# Designing a minibinder for the bacterial protein Dps

The target is Dps, a non-specific DNA-binding protein from bacteria.

Target sequence: MTTKNLIGLDKVASEAISVELNKLLANYQVLYMNTRGYHWNIKGEQFFELHVKFEEIYTDLQTKVDELAERILTVGHTPDHSFSRYLEQSEIKEHIQAYRGKECVSGLVEGFSILVKHQRSILEMAGESNDEGTAALMGDYIREQEKLLWMLNAYLH

Starting binder: SSERDRREERLEELERRYRRLLRFMAIIKRLIKKASGSKREEYEETLRKFQERAEEVKREMERVRQ

Every structure and binding outcome here is a computed prediction, and none has been measured in an experiment.

## 1. What do F24W, K39E and R53E do to the starting binder?

They are predicted to diminish binding greatly, and the mutant cannot be placed reliably on Dps. In the starting parent, F24 on helix 1 rests against the target's A13, A16, I17, M125 and E128, where tryptophan may be too bulky. On helix 2, K39 grazes the target's E15 and R53 forms a salt bridge with its E128, so both new glutamates could meet repulsion.

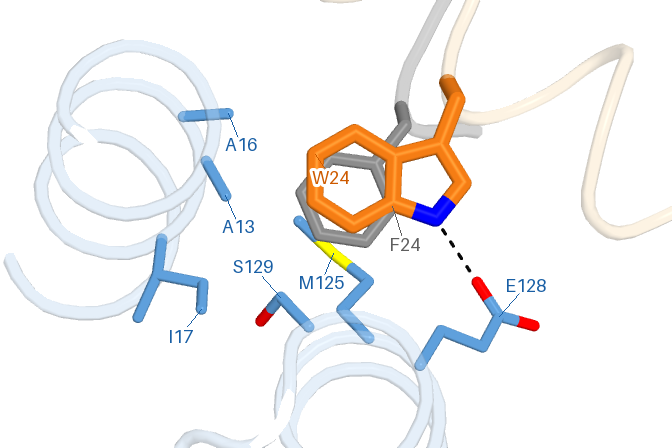
F24W beside the target's A13, A16, I17 and M125, with the old side chain gray, the new one orange and target residues blue. Throughout, dashed lines are the polar contacts of just the one model drawn; the text follows the consensus of the predictions, so the two can differ.

## 2. How does a mutant with R19Q, L21F and L31F fare?

It comes out ahead in the prediction and becomes the parent. All three replacements lie on helix 1. L31 touched only the target's E15, while F31 also reaches A16 and V19, plausibly covering more nonpolar surface. Position 21 keeps its contact with the target's E128, and position 19 makes no lasting contact either way. L31F offers the most visible explanation, but it is not tested alone.

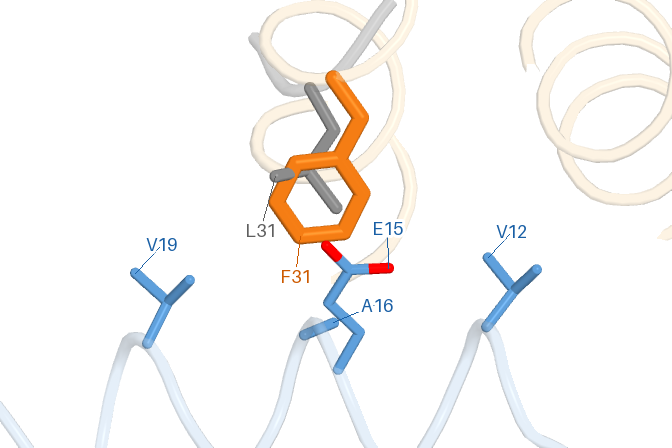
L31F beside the target's V12, E15, A16 and V19.

## 3. What happens with R23Y, F31Y and Y43H?

Predicted affinity is far lower, and no dependable binding arrangement emerges. The parent's R23 makes a hydrogen bond to the target's S121 and a salt bridge with E124, a pairing that uncharged tyrosine cannot reproduce. F31Y brings a hydroxyl to a partly nonpolar patch. On helix 2, histidine may be too short to match Y43, which covers the target's V12 and hydrogen-bonds to E15.

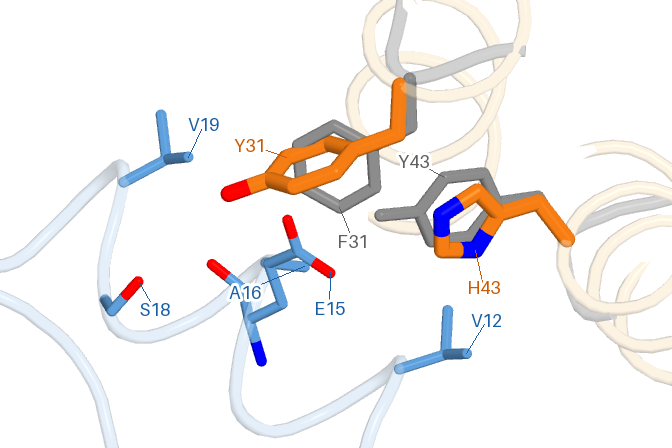
F31Y and Y43H, laid onto the parent's pose, near the target's V12, E15, A16 and V19.

## 4. Where do F21H, F24N and I27F lead?

The mutant falls far behind in the prediction, and it sits differently on Dps. The binder's H21 leaves the target's E128 and only brushes E15. N24 trades the broad contact of phenylalanine for a hydrogen bond to that same E15. Position 27 moves from the target's A16, V19 and E20 to V12, A13 and A16. Losing the nonpolar ring at 24 may be what lets helix 1 relocate.

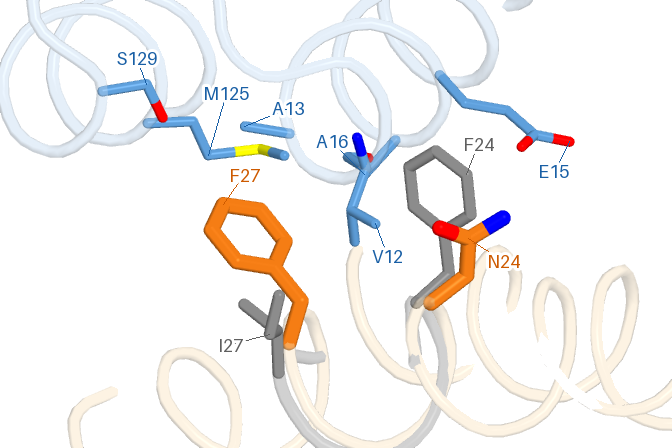
I27F and F24N, with the old binder laid onto the new pose, near the target's V12, A13, E15 and A16.

## 5. What is the effect of I28T alone?

It is predicted to diminish binding sharply, leaving the binder's position uncertain. I28 on helix 1 lies against the target's V12. Threonine keeps the branched shape but is smaller and carries a hydroxyl, so it probably makes a poorer partner for valine. It also favors helices less, which could add to the cost.

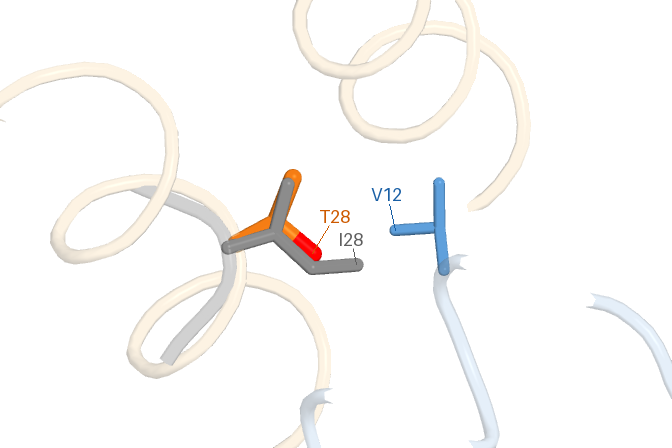
I28T, laid onto the parent's pose, beside the target's V12.

## 6. How do R23K, F24L and K39R compare with the parent?

Predicted affinity is much lower. The pose shifts, and the binder's new lysine at 23 loses arginine's bonds to the target's S121 and E124, only skimming the latter. L24 keeps the target's M125 and E128 but misses A13, A16 and I17, while the binder's I27 loses V19. R39 gains a salt bridge with the target's E15, which apparently cannot offset these losses. Preserving charge and nonpolar character seems insufficient when the shapes change.

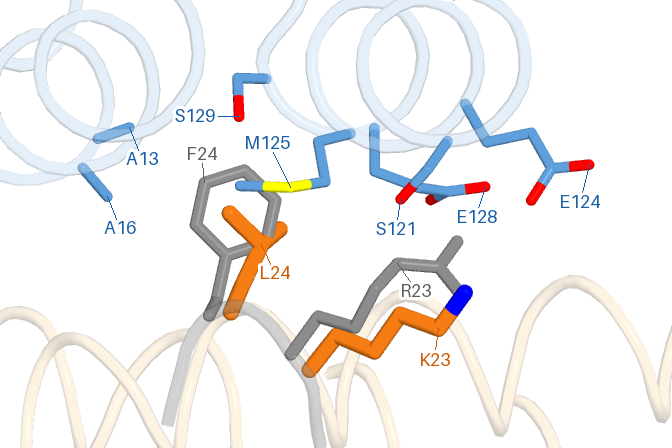
F24L and R23K near the target's A16, S121, E124 and M125.

## 7. What follows from R20L, R23F and E42H?

This mutant comes out far behind in the prediction. On helix 1, L20 lies along the target's E124, M125 and E128 but gives up the salt bridge to E128. F23 touches the target's E20 and M125 and cannot bond to S121 or E124 as arginine did. On helix 2, position 42 exchanges the target's M1 for a faint contact with V12. The binder's F24 and I27 also lose the target's E128 and V19 respectively, suggesting a looser fit overall.

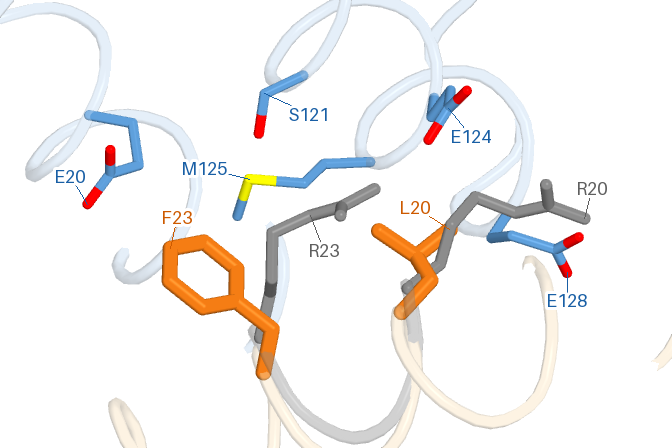
R20L and R23F near the target's E20, S121, E124, M125 and E128.

## 8. What comes of combining E9R, R23K and I28T?

Predicted affinity is again far lower. Binder position 9 makes no lasting contact before or after. In a shifted pose, the lysine at 23 pairs with the target's E20 instead of S121 and E124, and T28 hardly reaches V12. The binder's R20 gains a salt bridge with the target's E124 and I27 gains V12, but F24 loses I17 and E128, and I27 loses V19. Given its result alone, I28T could be enough to explain the drop.

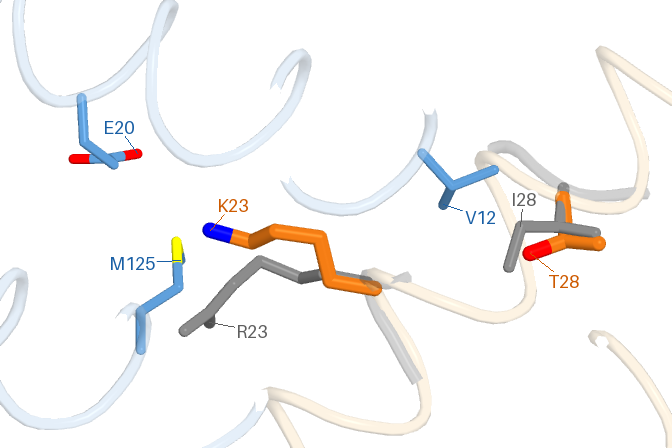
R23K and I28T, with the old binder laid onto the new pose, near the target's V12, E20 and M125.

## 9. How does the binder respond to I27E, F31W and E42Y?

The replacements are predicted to diminish binding severely, and the modelled complex is unreliable. The parent's I27 lies against the target's A16, V19 and E20, so glutamate would put a charge on a nonpolar patch beside another acid. Tryptophan may overfill the space used by F31, and tyrosine adds a ring where E42 met the target's M1. Their separate effects are unknown.

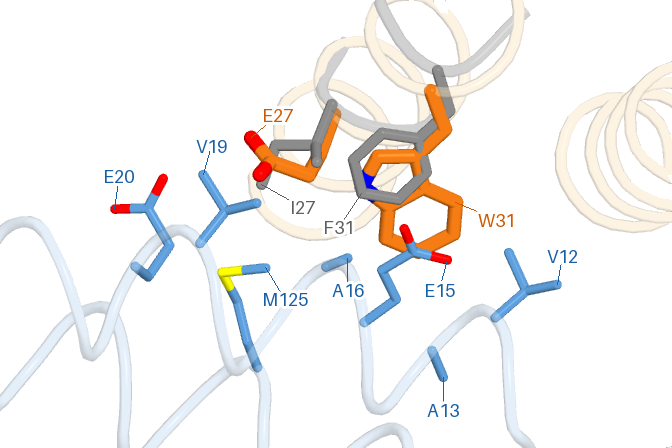
I27E and F31W, laid onto the parent's pose, near the target's E15, A16, V19 and E20.

## 10. What about R20N, F24Y and F31Y?

The mutant trails far behind in the prediction and finds no convincing position on Dps. Asparagine lacks the reach and charge with which R20 met the target's E124 and E128. Both tyrosines preserve the aromatic ring but add a hydroxyl, which may be costly to bury near the target's A16, I17 or V19 without a hydrogen-bond partner.

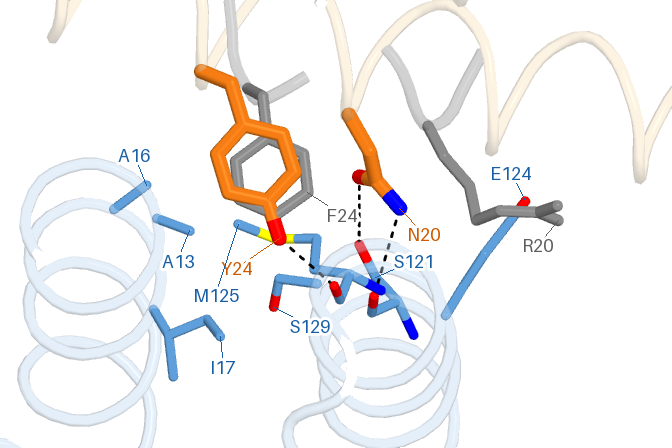
F24Y and R20N near the target's A13, A16, I17, E124 and M125.

## 11. What does T46A change?

It is predicted to boost binding, and this mutant becomes the parent. Position 46 on helix 2 touches the target's V12 both before and after, so the contacts do not explain the gain. Alanine favors helices and removes a hydroxyl next to a nonpolar side chain, either of which might help.

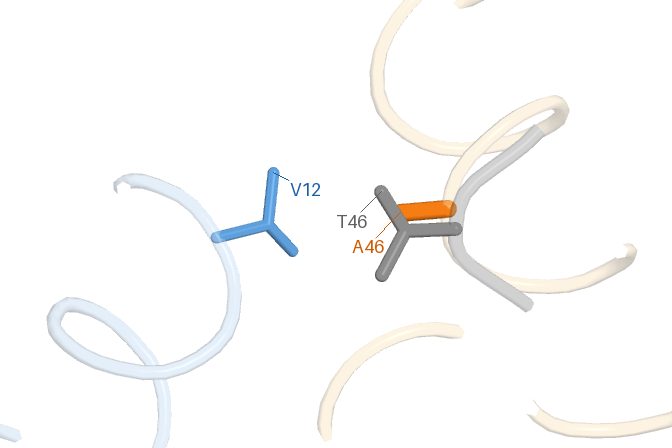
T46A beside the target's V12.

## 12. How do R20N, F24M and F31V turn out?

Predicted affinity is much lower, with no trustworthy placement of helix 1 or the rest of the binder. N20 cannot form the parent's salt bridge with the target's E128. Methionine at 24 is nonpolar but flexible, and lacks phenylalanine's flat face. Valine at 31 is probably too short to span the target's E15, A16 and V19.

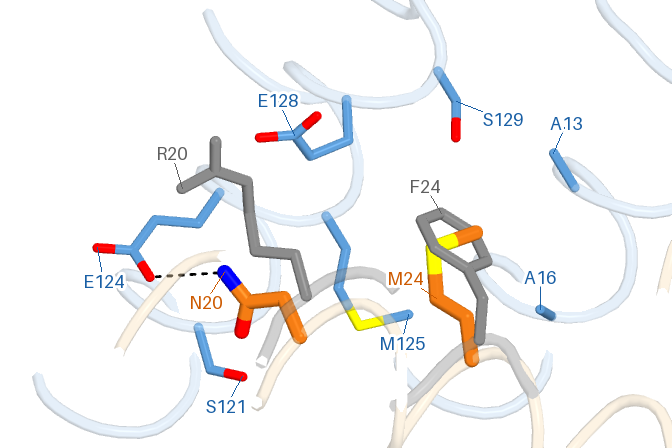
F24M and R20N near the target's A13, A16, E124, M125 and E128.

## 13. What is the result of I27R alone?

It comes out far behind in the prediction. The binder's R27 still touches the target's A16 and V19 and adds a salt bridge with E20, but its charge also approaches the target's K23. Elsewhere, the binder's R23 loses its hydrogen bond to the target's S121, while E42 picks up M1. Repulsion and that lost bond may outweigh the new salt bridge, suggesting that a compact nonpolar side chain suits this spot better.

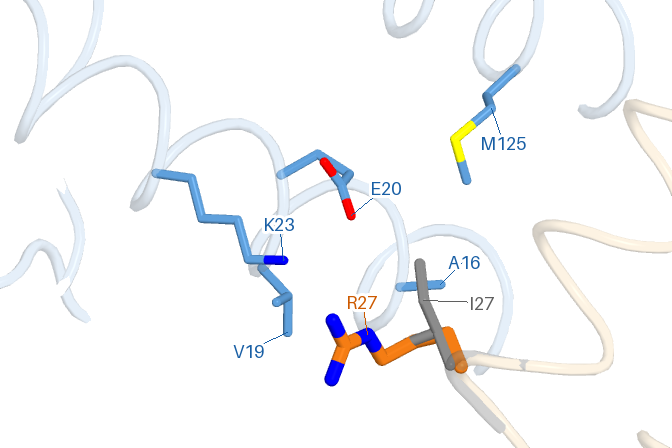
I27R beside the target's A16, V19, E20 and K23.

## 14. What does E41R do?

Predicted affinity is essentially unchanged, and the replacement is not carried forward. Neither glutamate nor arginine at this helix 2 position makes lasting contact with Dps, which probably explains why reversing the charge matters so little.

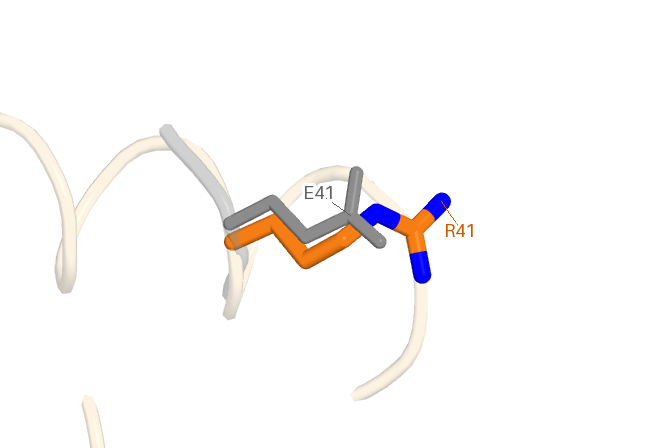
E41R, with no target residue close enough to be drawn.

## 15. How does Y43W perform?

It is predicted to diminish binding greatly, and the complex becomes uncertain. The parent's Y43 lays its ring against the target's V12 and E15 and hydrogen-bonds to E15. Tryptophan is wider and holds its hydrogen-bond donor in a different place. Like histidine earlier, it may be unable to combine those two roles.

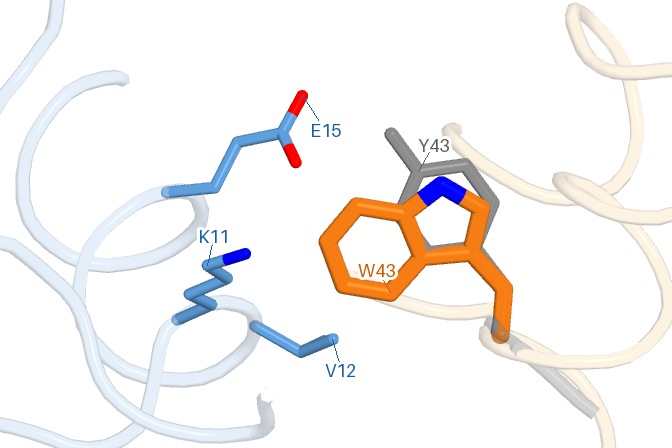
Y43W, laid onto the parent's pose, near the target's K11, V12 and E15.

## 16. What happens with F24V alone?

Predicted affinity is far lower, and the binder has no well-defined seat on Dps. F24 spans two target helices, reaching A13, A16 and I17 on one and M125 and E128 on the other. Valine is nonpolar too, but probably too small to bridge them. Unlike the earlier mutants at this position, this one ties the loss to F24 itself.

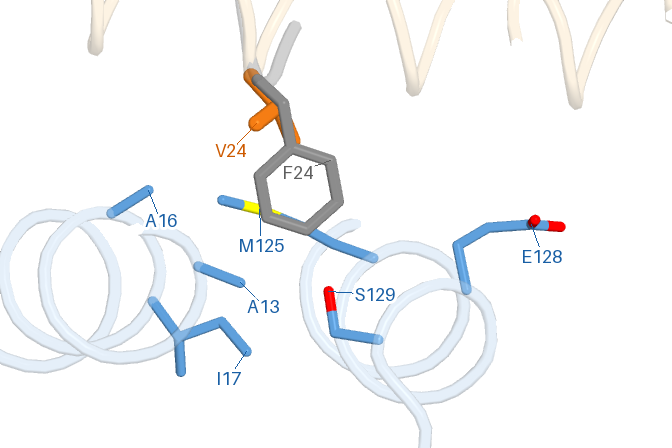
F24V near the target's A13, A16, I17, M125 and E128.

## 17. How does a mutant with R4L, R7K and R20T compare?

It comes out ahead in the prediction and is kept. Positions 4 and 7, early in helix 1, make no lasting contact with Dps before or after. T20 gives up arginine's salt bridge but lies against the target's E124, M125 and E128, and the binder's R53 gains a hydrogen bond to the E128 backbone. Meanwhile, the binder's R23 loses its salt bridge with E124, and F24 loses E128.

A smaller residue at 20 may let the surfaces settle closer, but R20T is not tested alone. Leucine touched the same target residues in a mutant that fell far behind, so those contacts do not guarantee a gain.

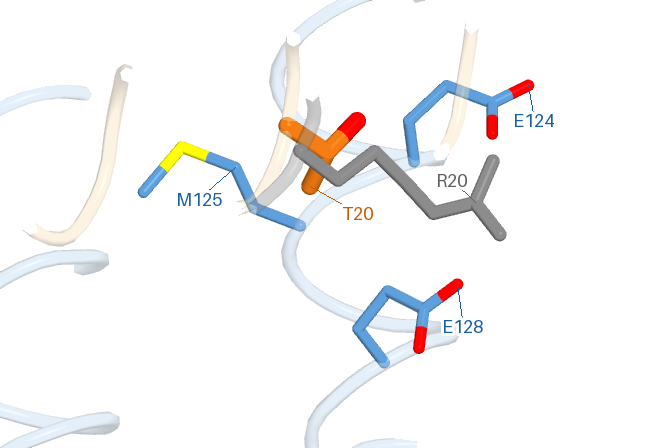
R20T beside the target's E124, M125 and E128.

## What does Dps want from a binder?

The best design overall carries R4L, R7K, R19Q, R20T, L21F, L31F and T46A. It has a confidently modelled interface and comes out far ahead of the starting binder in the prediction.

Final binder: SSELDRKEERLEELERRYQTFLRFMAIIKRFIKKASGSKREEYEEALRKFQERAEEVKREMERVRQ

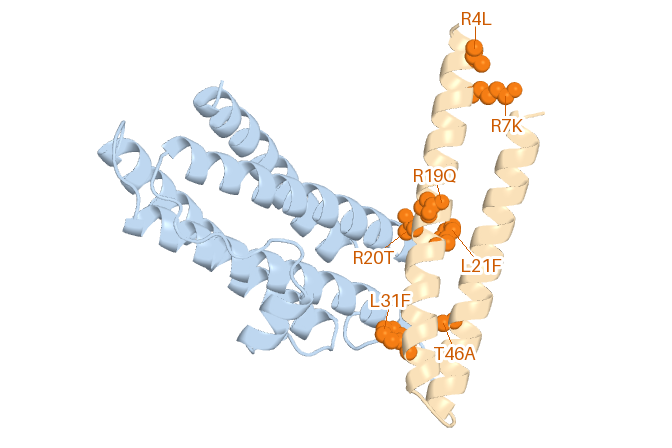
The final complex, with the target pale blue, the binder pale orange and side chains that differ from the start as orange spheres.

The predictions favor a closely fitted nonpolar core. The binder's F24 bridges two target helices, I27 and F31 cover the target's A16 and V19, and I28 and a small A46 meet V12. Y43 supplies both a ring for the target's V12 and a hydroxyl for E15. Single replacements support the choices at 24, 27, 28, 43 and 46, while F31 rests on combined changes.

Around this core, the predictions favor keeping the binder's R23, which hydrogen-bonds to the target's S121. Every mutant that replaces it falls far behind, though always with other changes. The binder's R17 and R53 pair with the target's acidic E128, and F21 rests against it. Position 20 need not be charged, since threonine serves there in the best design.

The predictions argue against shrinking F24, putting a polar residue at 28 or a charge at 27, and exchanging Y43 for another ring. Extra bulk or a hydroxyl at 24 or 31 also looks risky, on less direct evidence. A new salt bridge appears to be worth little if it disturbs the fit around it.